Designing a Minibinder for RibT

The target is RibT, a riboflavin biosynthesis acetyltransferase from Fructobacillus. Its binding site is a set of strands bearing hydrophobic and charged side chains, flanked by loops and helices.

Target sequence: MLIPTRPDDEKIVMGLFSLVPELKDLSHLKQVLDLYEQPNFQLFFWQPDQLDSINGLLGFERYRDKVLIVRHLILTPGAPKKATHAQMLTDLQEFYPNMTIMGTLETQTYIDKWRKHYTKPKSYN

The binder has 64 residues and meets the site with two helices.

Starting design: MNSKKQLKTLKKLDGAHMFHLRKLKMMIDAGPGPEQQKEINAQKEVVAKKKKEFFGKLDEYIAQ

Predicted complex (target, then binder):
């Protein structure tokens, strides 16, 4: 379940980003936050269902209403067993059913694993 | 089409664009004086080139 972040959520967003070792450096974290201030960039909170707490952060870039570039895919260490990166990507694809999900050098492994089990390998091209 | 090869190329171009953009932001955040402006302007041109290479290739990928 994806929930758009709001400006008032900045402290929660920073906390979730700090789970990434490289983003524990405040200078790097500031640069990532500035990236998501740009119009085509978006942050969603993620949780397994409406009764759960926020267990993740999903950051992506939209391009030409055709491609989603997944830049951050973060789960909390206390997340329940049902909370998986694959479920986050499924929820993203259902939120944008007509767009193609791609990754970066950092995230593509999760995209490839998800796509194999989602039964649509390379069909998004 | 070699969409797997194209995705590998896209990831590399995206990585290069992001790397140089980060370098530029670090140079600006360091509080540069007038003497550093020439270096900043050169880095801006590098970022612009990498951005164009990535999104140009991405446009080719989308058009297929």
């Amino acid at each position: 379940m994806l929930i758009p972040t709001r400006p008032d959520d900045e402290k929660i967003v920073m906390g979730l980003f700090s789970l990434v070792p490289e983003l524990k450096d405040l200078s790097h974290l500031k640069q990532v936050l500035d990236l998501y201030e740009q119009p085509n960039f978006q942050l969603f909170f993620w949780q397994p269902d409406q009764l759960d707490s926020i267990n993740g952060l999903l950051g992506f870039e939209r391009y030409r209403d055709k491609v989603l570039i997944v830049r951050h895919l973060i789960l909390t260490p206390g997340a329940p067993k049902k909370a998986t990166h694959a479920q986050m990507l499924t929820d993203l694809q259902e939120f944008y059913p007509n767009m193609t999900i791609m990754g970066t050098l950092e995230t593509q492994t999760y995209i490839d694993k998800w796509r194999k089990h989602y039964t649509k390998p390379k069909s998004y091209n | 089409m070699n969409s797997k090869k194209q995705l590998k190329t896209l990831k590399k171009l995206d990585g290069a664009h992001m790397f140089h953009l980060r370098k530029l932001k670090m140079m600006i955040d360091a509080g540069p004086g007038p003497e550093q402006q020439k270096e900043i302007n050169a880095q801006k041109e590098v970022v612009a080139k990498k951005k164009k290479e990535f999104f140009g290739k991405l446009d080719e990928y989308i058009a297929q």

All structures and outcomes here come from computer predictions of the interface, not from measurements. Each design edits the running best, initially the starting design, and its edits carry forward only if it ranks higher.

1. Q: In helix 2, the binder's D59 hydrogen-bonds to target Y63 and forms a salt bridge with R64. What does D59A do?

A: The design ranks far lower, and the model cannot place it with confidence. Alanine can make neither polar interaction, which suggests that the aspartate anchors this helix.

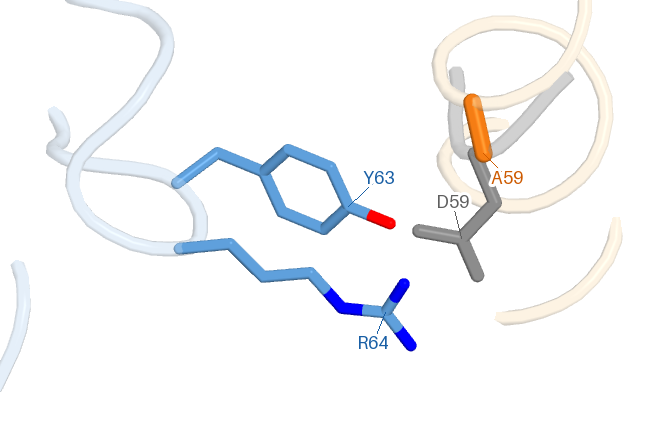
D59A, with the old side chain in gray, the new one in orange, and target Y63 and R64 in blue. Dashes in these pictures mark polar contacts in a single prediction; the discussion ignores those that don't recur across predictions.

2. Q: The binder's L7, in helix 1, only grazes target M102. How does L7I fare?

A: It is predicted to impair binding, and no reliable pose emerges. So faint a contact explains little, though isoleucine's branch near the backbone may suit the helix less well.

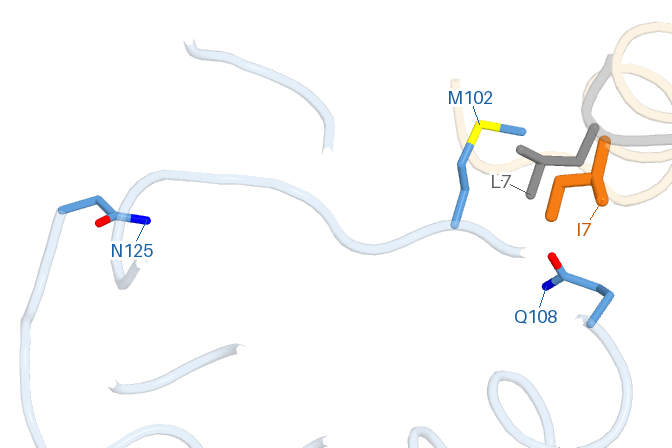
L7I beside target M102 and Q108.

3. Q: N2, in the binder's opening loop, has no consistent partner on the target. What happens with N2F?

A: This design ranks far higher and becomes the running best. F2 lies against V67 and T100 on the target's strands, probably securing the loop by covering nonpolar surface. Binder M1 also gains contact with target R115, while binder R22 loses its hydrogen bond to target H28.

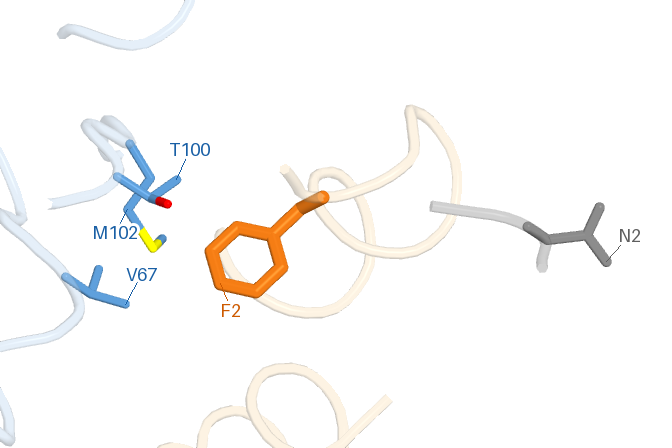
N2F near target V67, T100 and M102, with the old binder laid onto the new pose.

4. Q: Binder F2 now rests on target V67 and T100, while L7 brushes M102 and Q108. What comes of F2I with L7Y?

A: By the model, the design is far less likely to bind, and its position is uncertain. Losing the ring at 2 or crowding position 7 could be responsible, but the pair does not separate them.

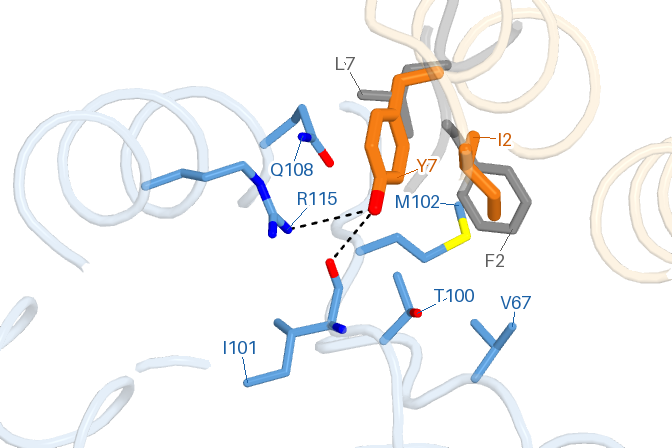
F2I and L7Y among target V67, T100, M102 and Q108.

5. Q: The binder's D14, in helix 1, pairs with target R71, and its D59 engages Y63 and R64. What if D14N and D59A come together?

A: They are expected to hurt greatly, leaving no dependable pose. Both remove a negative charge facing an arginine. Since D59A was already very damaging alone, the share of D14N is unknown.

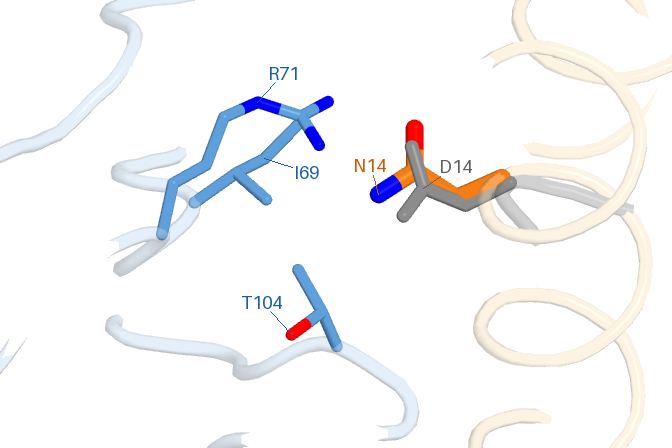
D14N near target I69, R71 and T104, with the variant laid onto the earlier design's pose.

6. Q: Binder M1, in the opening loop, touches target R115, and L58, in helix 2, leans on Y63. How do M1Q and L58F perform?

A: The design ranks far lower, with no convincing placement. Glutamine may lose methionine's nonpolar contact, or phenylalanine may be too bulky in this setting. Neither edit can be singled out.

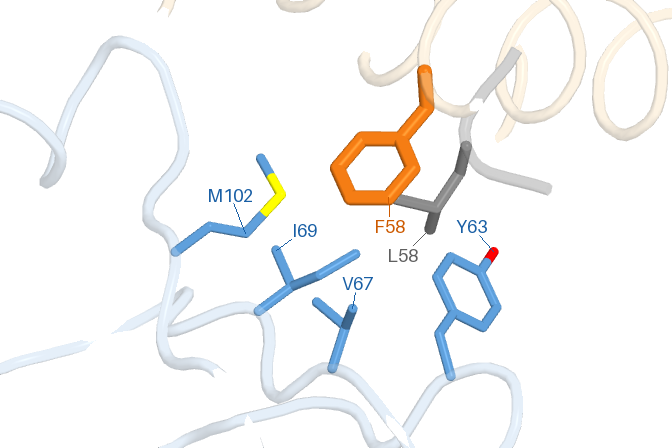
L58F with target Y63, V67, I69 and M102.

7. Q: F55, in the binder's helix 2, sits against target Y63. What does F55Y bring?

A: It is predicted to improve binding and joins the running best. The ring stays on Y63 and adds a hydrogen bond to target E61, which may help in this setting. Contacts also shift elsewhere: binder R22 regains its bond to target H28, and binder M18 leaves target R71.

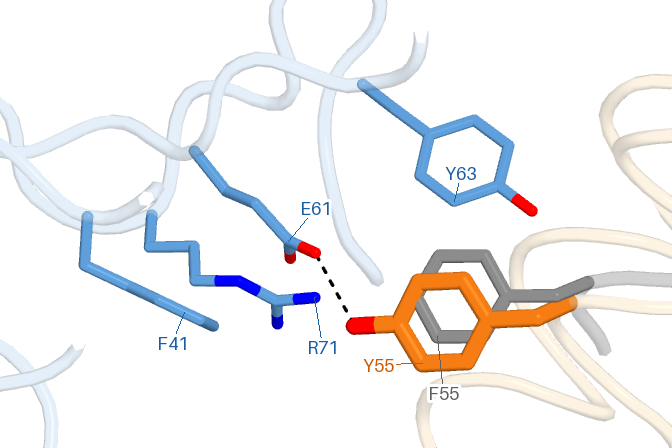
F55Y beside target F41, E61 and Y63.

8. Q: Binder D14 still forms its salt bridge with target R71. What is the effect of D14K?

A: The edit is predicted to be highly damaging, and the model settles on no trustworthy complex. A positive lysine facing arginine plausibly turns attraction into repulsion.

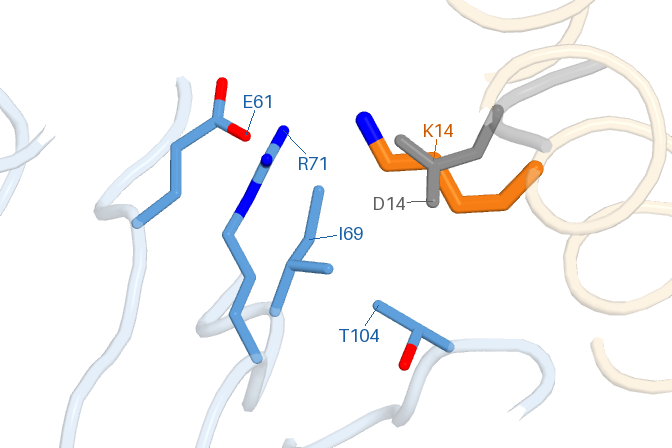
D14K with target E61, I69 and R71.

9. Q: In helix 1, binder R22 lies against target H28 and hydrogen-bonds to it. Where does R22Q rank?

A: It ranks about the same, so R22 stays. Glutamine only skims H28 and Q31, implying that the arginine's bond contributes little.

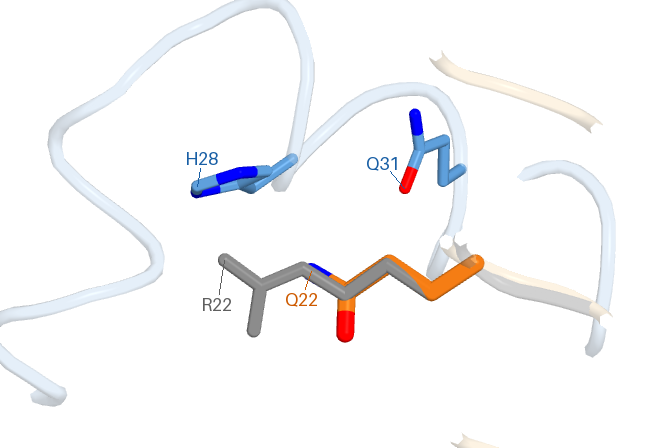
R22Q near target H28 and Q31.

10. Q: Binder Y55 bonds to target E61 and rests on Y63. How does Y55K compare?

A: It is expected to hurt. Lysine still reaches Y63 but makes no salt bridge with E61, despite their opposite charges. A flat aromatic ring seems to fit here better than a flexible, charged chain.

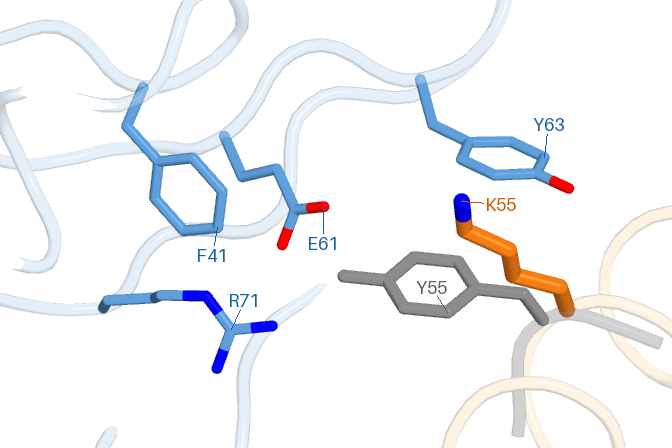
Y55K beside target E61, Y63 and R71.

11. Q: Binder K25, in helix 1, touches target Q31 and pairs with D34, while I62, in helix 2, nestles among Y63, K66 and V67. What follows from K25R with I62V?

A: The design ranks lower. R25 keeps both partners but also meets the like-charged target K30. V62 retains only K66, and binder D59 sits less snugly on target R64. Either repulsion or lost packing could account for the drop.

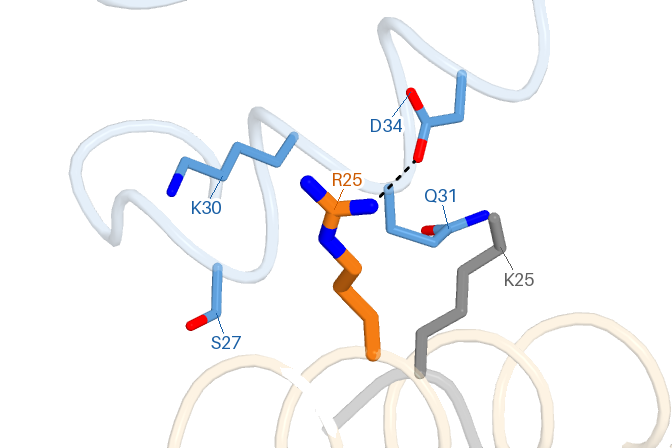
K25R among target K30, Q31 and D34.

12. Q: What does I62V do alone, at the binder position that contacts target Y63, K66 and V67?

A: Binding is predicted to be impaired. Valine again loses Y63 and V67, and binder D59 again loosens against R64. Isoleucine's extra carbon appears to supply needed reach, and its loss could explain the previous result too.

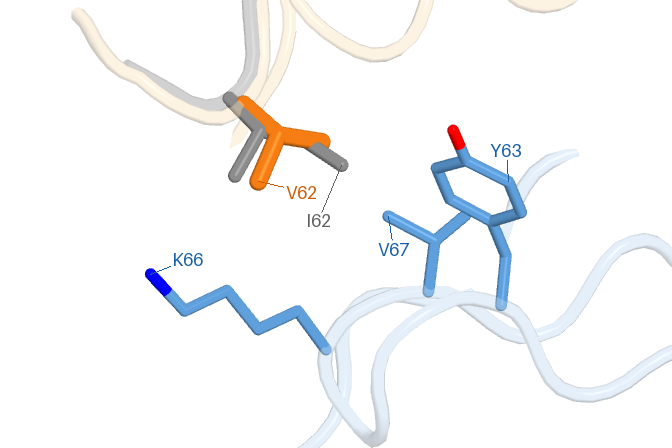
I62V with target Y63, K66 and V67.

13. Q: In helix 1, binder K11 lies along target T104, L105 and Q108, and M26 just reaches Q31. What about K11L with M26D?

A: The design is more likely to bind, by the model, and both edits enter the running best. L11 keeps the same neighbors, binder D26 and D29 hydrogen-bond to target Q31, and binder L7 settles onto M102 and Q108. The gain may come from the new bonds, from removing a charge at 11, or from both.

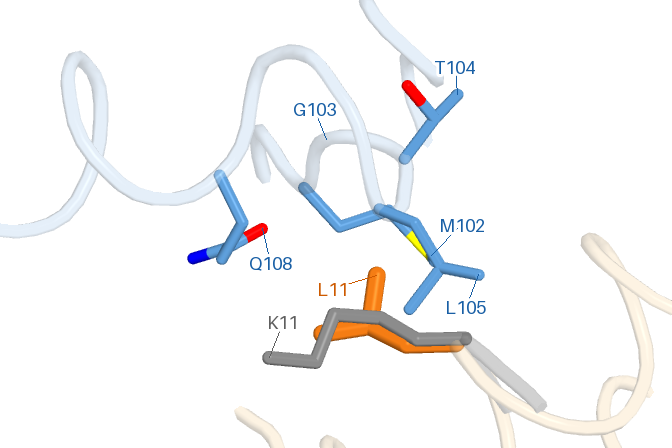
K11L beside target T104, L105 and Q108.

14. Q: Binder F2 covers target V67 and T100. How is F2Y received?

A: It is predicted to be tolerated, with no clear gain, so F2 remains. Tyrosine holds V67 but not T100, suggesting that a ring on V67 is the main requirement.

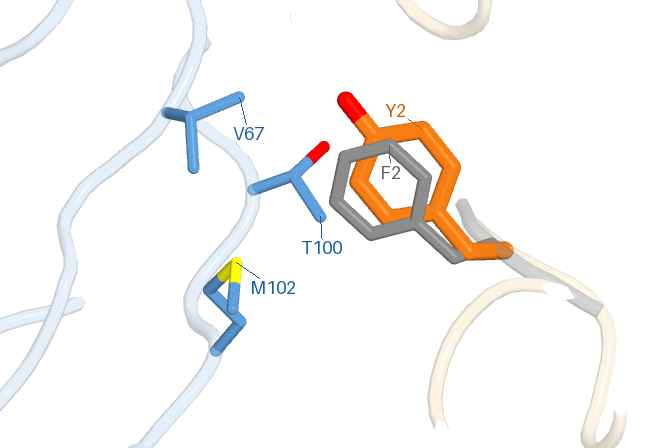
F2Y near target V67, T100 and M102.

15. Q: With binder F2 on target V67 and T100, and K25 on Q31, what do F2Y and K25R do together?

A: The ranking hardly moves, and neither edit is kept. Y2 again holds V67, while R25 touches Q31 and forms a salt bridge with target D34. An added charge pair evidently need not lift a design.

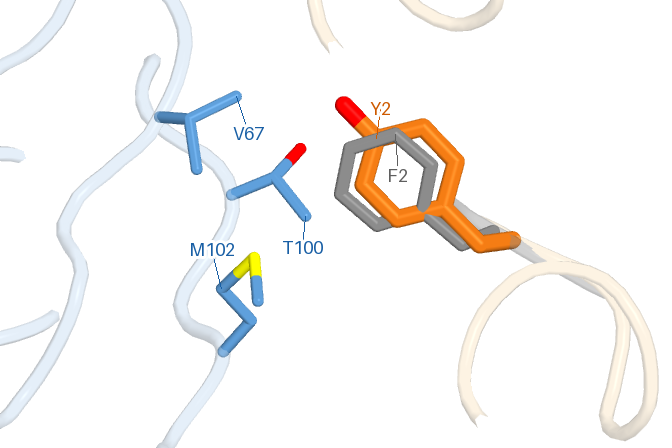
F2Y, from the paired edits, with target V67, T100 and M102.

16. Q: Binder Y55 contacts target Y63 and hydrogen-bonds to E61. What happens on reverting it with Y55F?

A: The design ranks about level, and Y55 stays. Phenylalanine keeps Y63 and gives up E61. The hydroxyl's earlier benefit seems to depend on the rest of the binder, in a way the contacts do not explain.

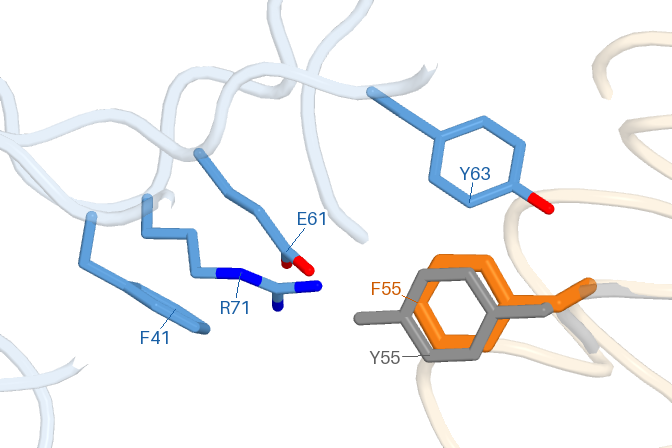
Y55F beside target F41, E61 and Y63.

17. Q: Binder L11 fits against target T104, L105 and Q108. What does L11G change?

A: It is predicted to be tolerated, leaving the running best as it is. Glycine scarcely meets L105, and binder L7 loses target M102. Leucine's packing thus looks dispensable, so the gain in design 13 may owe more to removing lysine or adding D26.

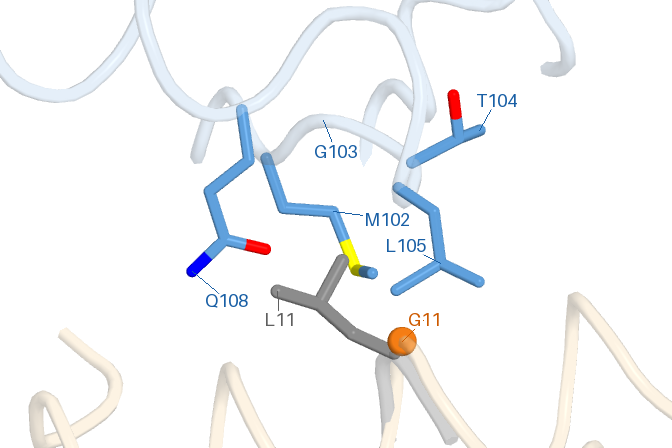
L11G with target T104, L105 and Q108.

18. Q: Binder F2 sits on target V67 and T100, and L58 on Y63. How does F2S with L58F turn out?

A: This design ranks lower. S2 has no lasting contact, binder M1 leaves target R115, and binder I62 trades V67 for R64. F58 spreads across Y63, V67, I69 and M102, and binder Y55 gains a backbone hydrogen bond with Y63. Releasing the opening loop probably outweighs these additions, though neither edit is tested alone.

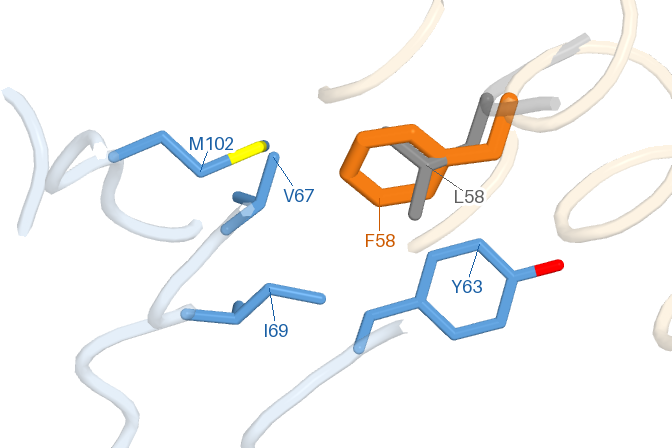
L58F among target Y63, V67, I69 and M102.

The overall best is design 13, which carries N2F, K11L, M26D and F55Y. It ranks far higher than the start, and its interface is predicted with confidence.

Final design: MFSKKQLKTLLKLDGAHMFHLRKLKDMIDAGPGPEQQKEINAQKEVVAKKKKEFYGKLDEYIAQ

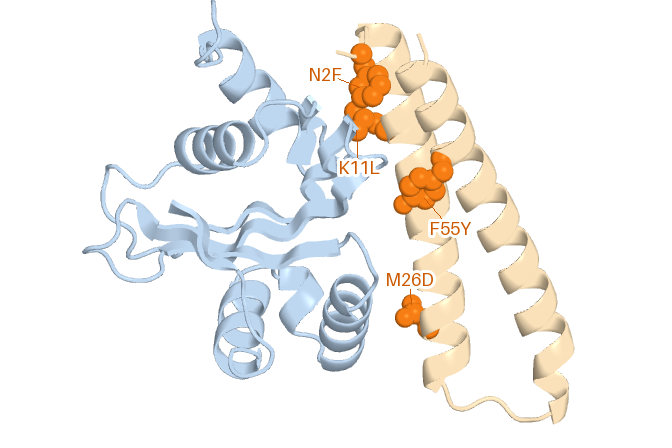
The final complex, with the target in pale blue, the binder in pale orange, and side chains that differ from the start as orange spheres.

Against RibT, the predictions favor acidic binder residues facing the target's arginines: D14 for R71, and D59 for R64 and neighboring Y63. They also favor covering the target's strands, with an aromatic ring at binder position 2 on V67, another at 55 on Y63, and isoleucine at 62 reaching both. Aspartate at 26, bonding to target Q31, and an uncharged residue at 11 are favored as a pair, while positions 22 and 25 appear to allow some variation.

The changes to avoid, by the model, are removing the acid at 59, reversing the charge at 14, putting lysine at 55, shortening 62 and placing isoleucine at 7. Giving up the ring at position 2 also looks costly, even when new contacts appear elsewhere.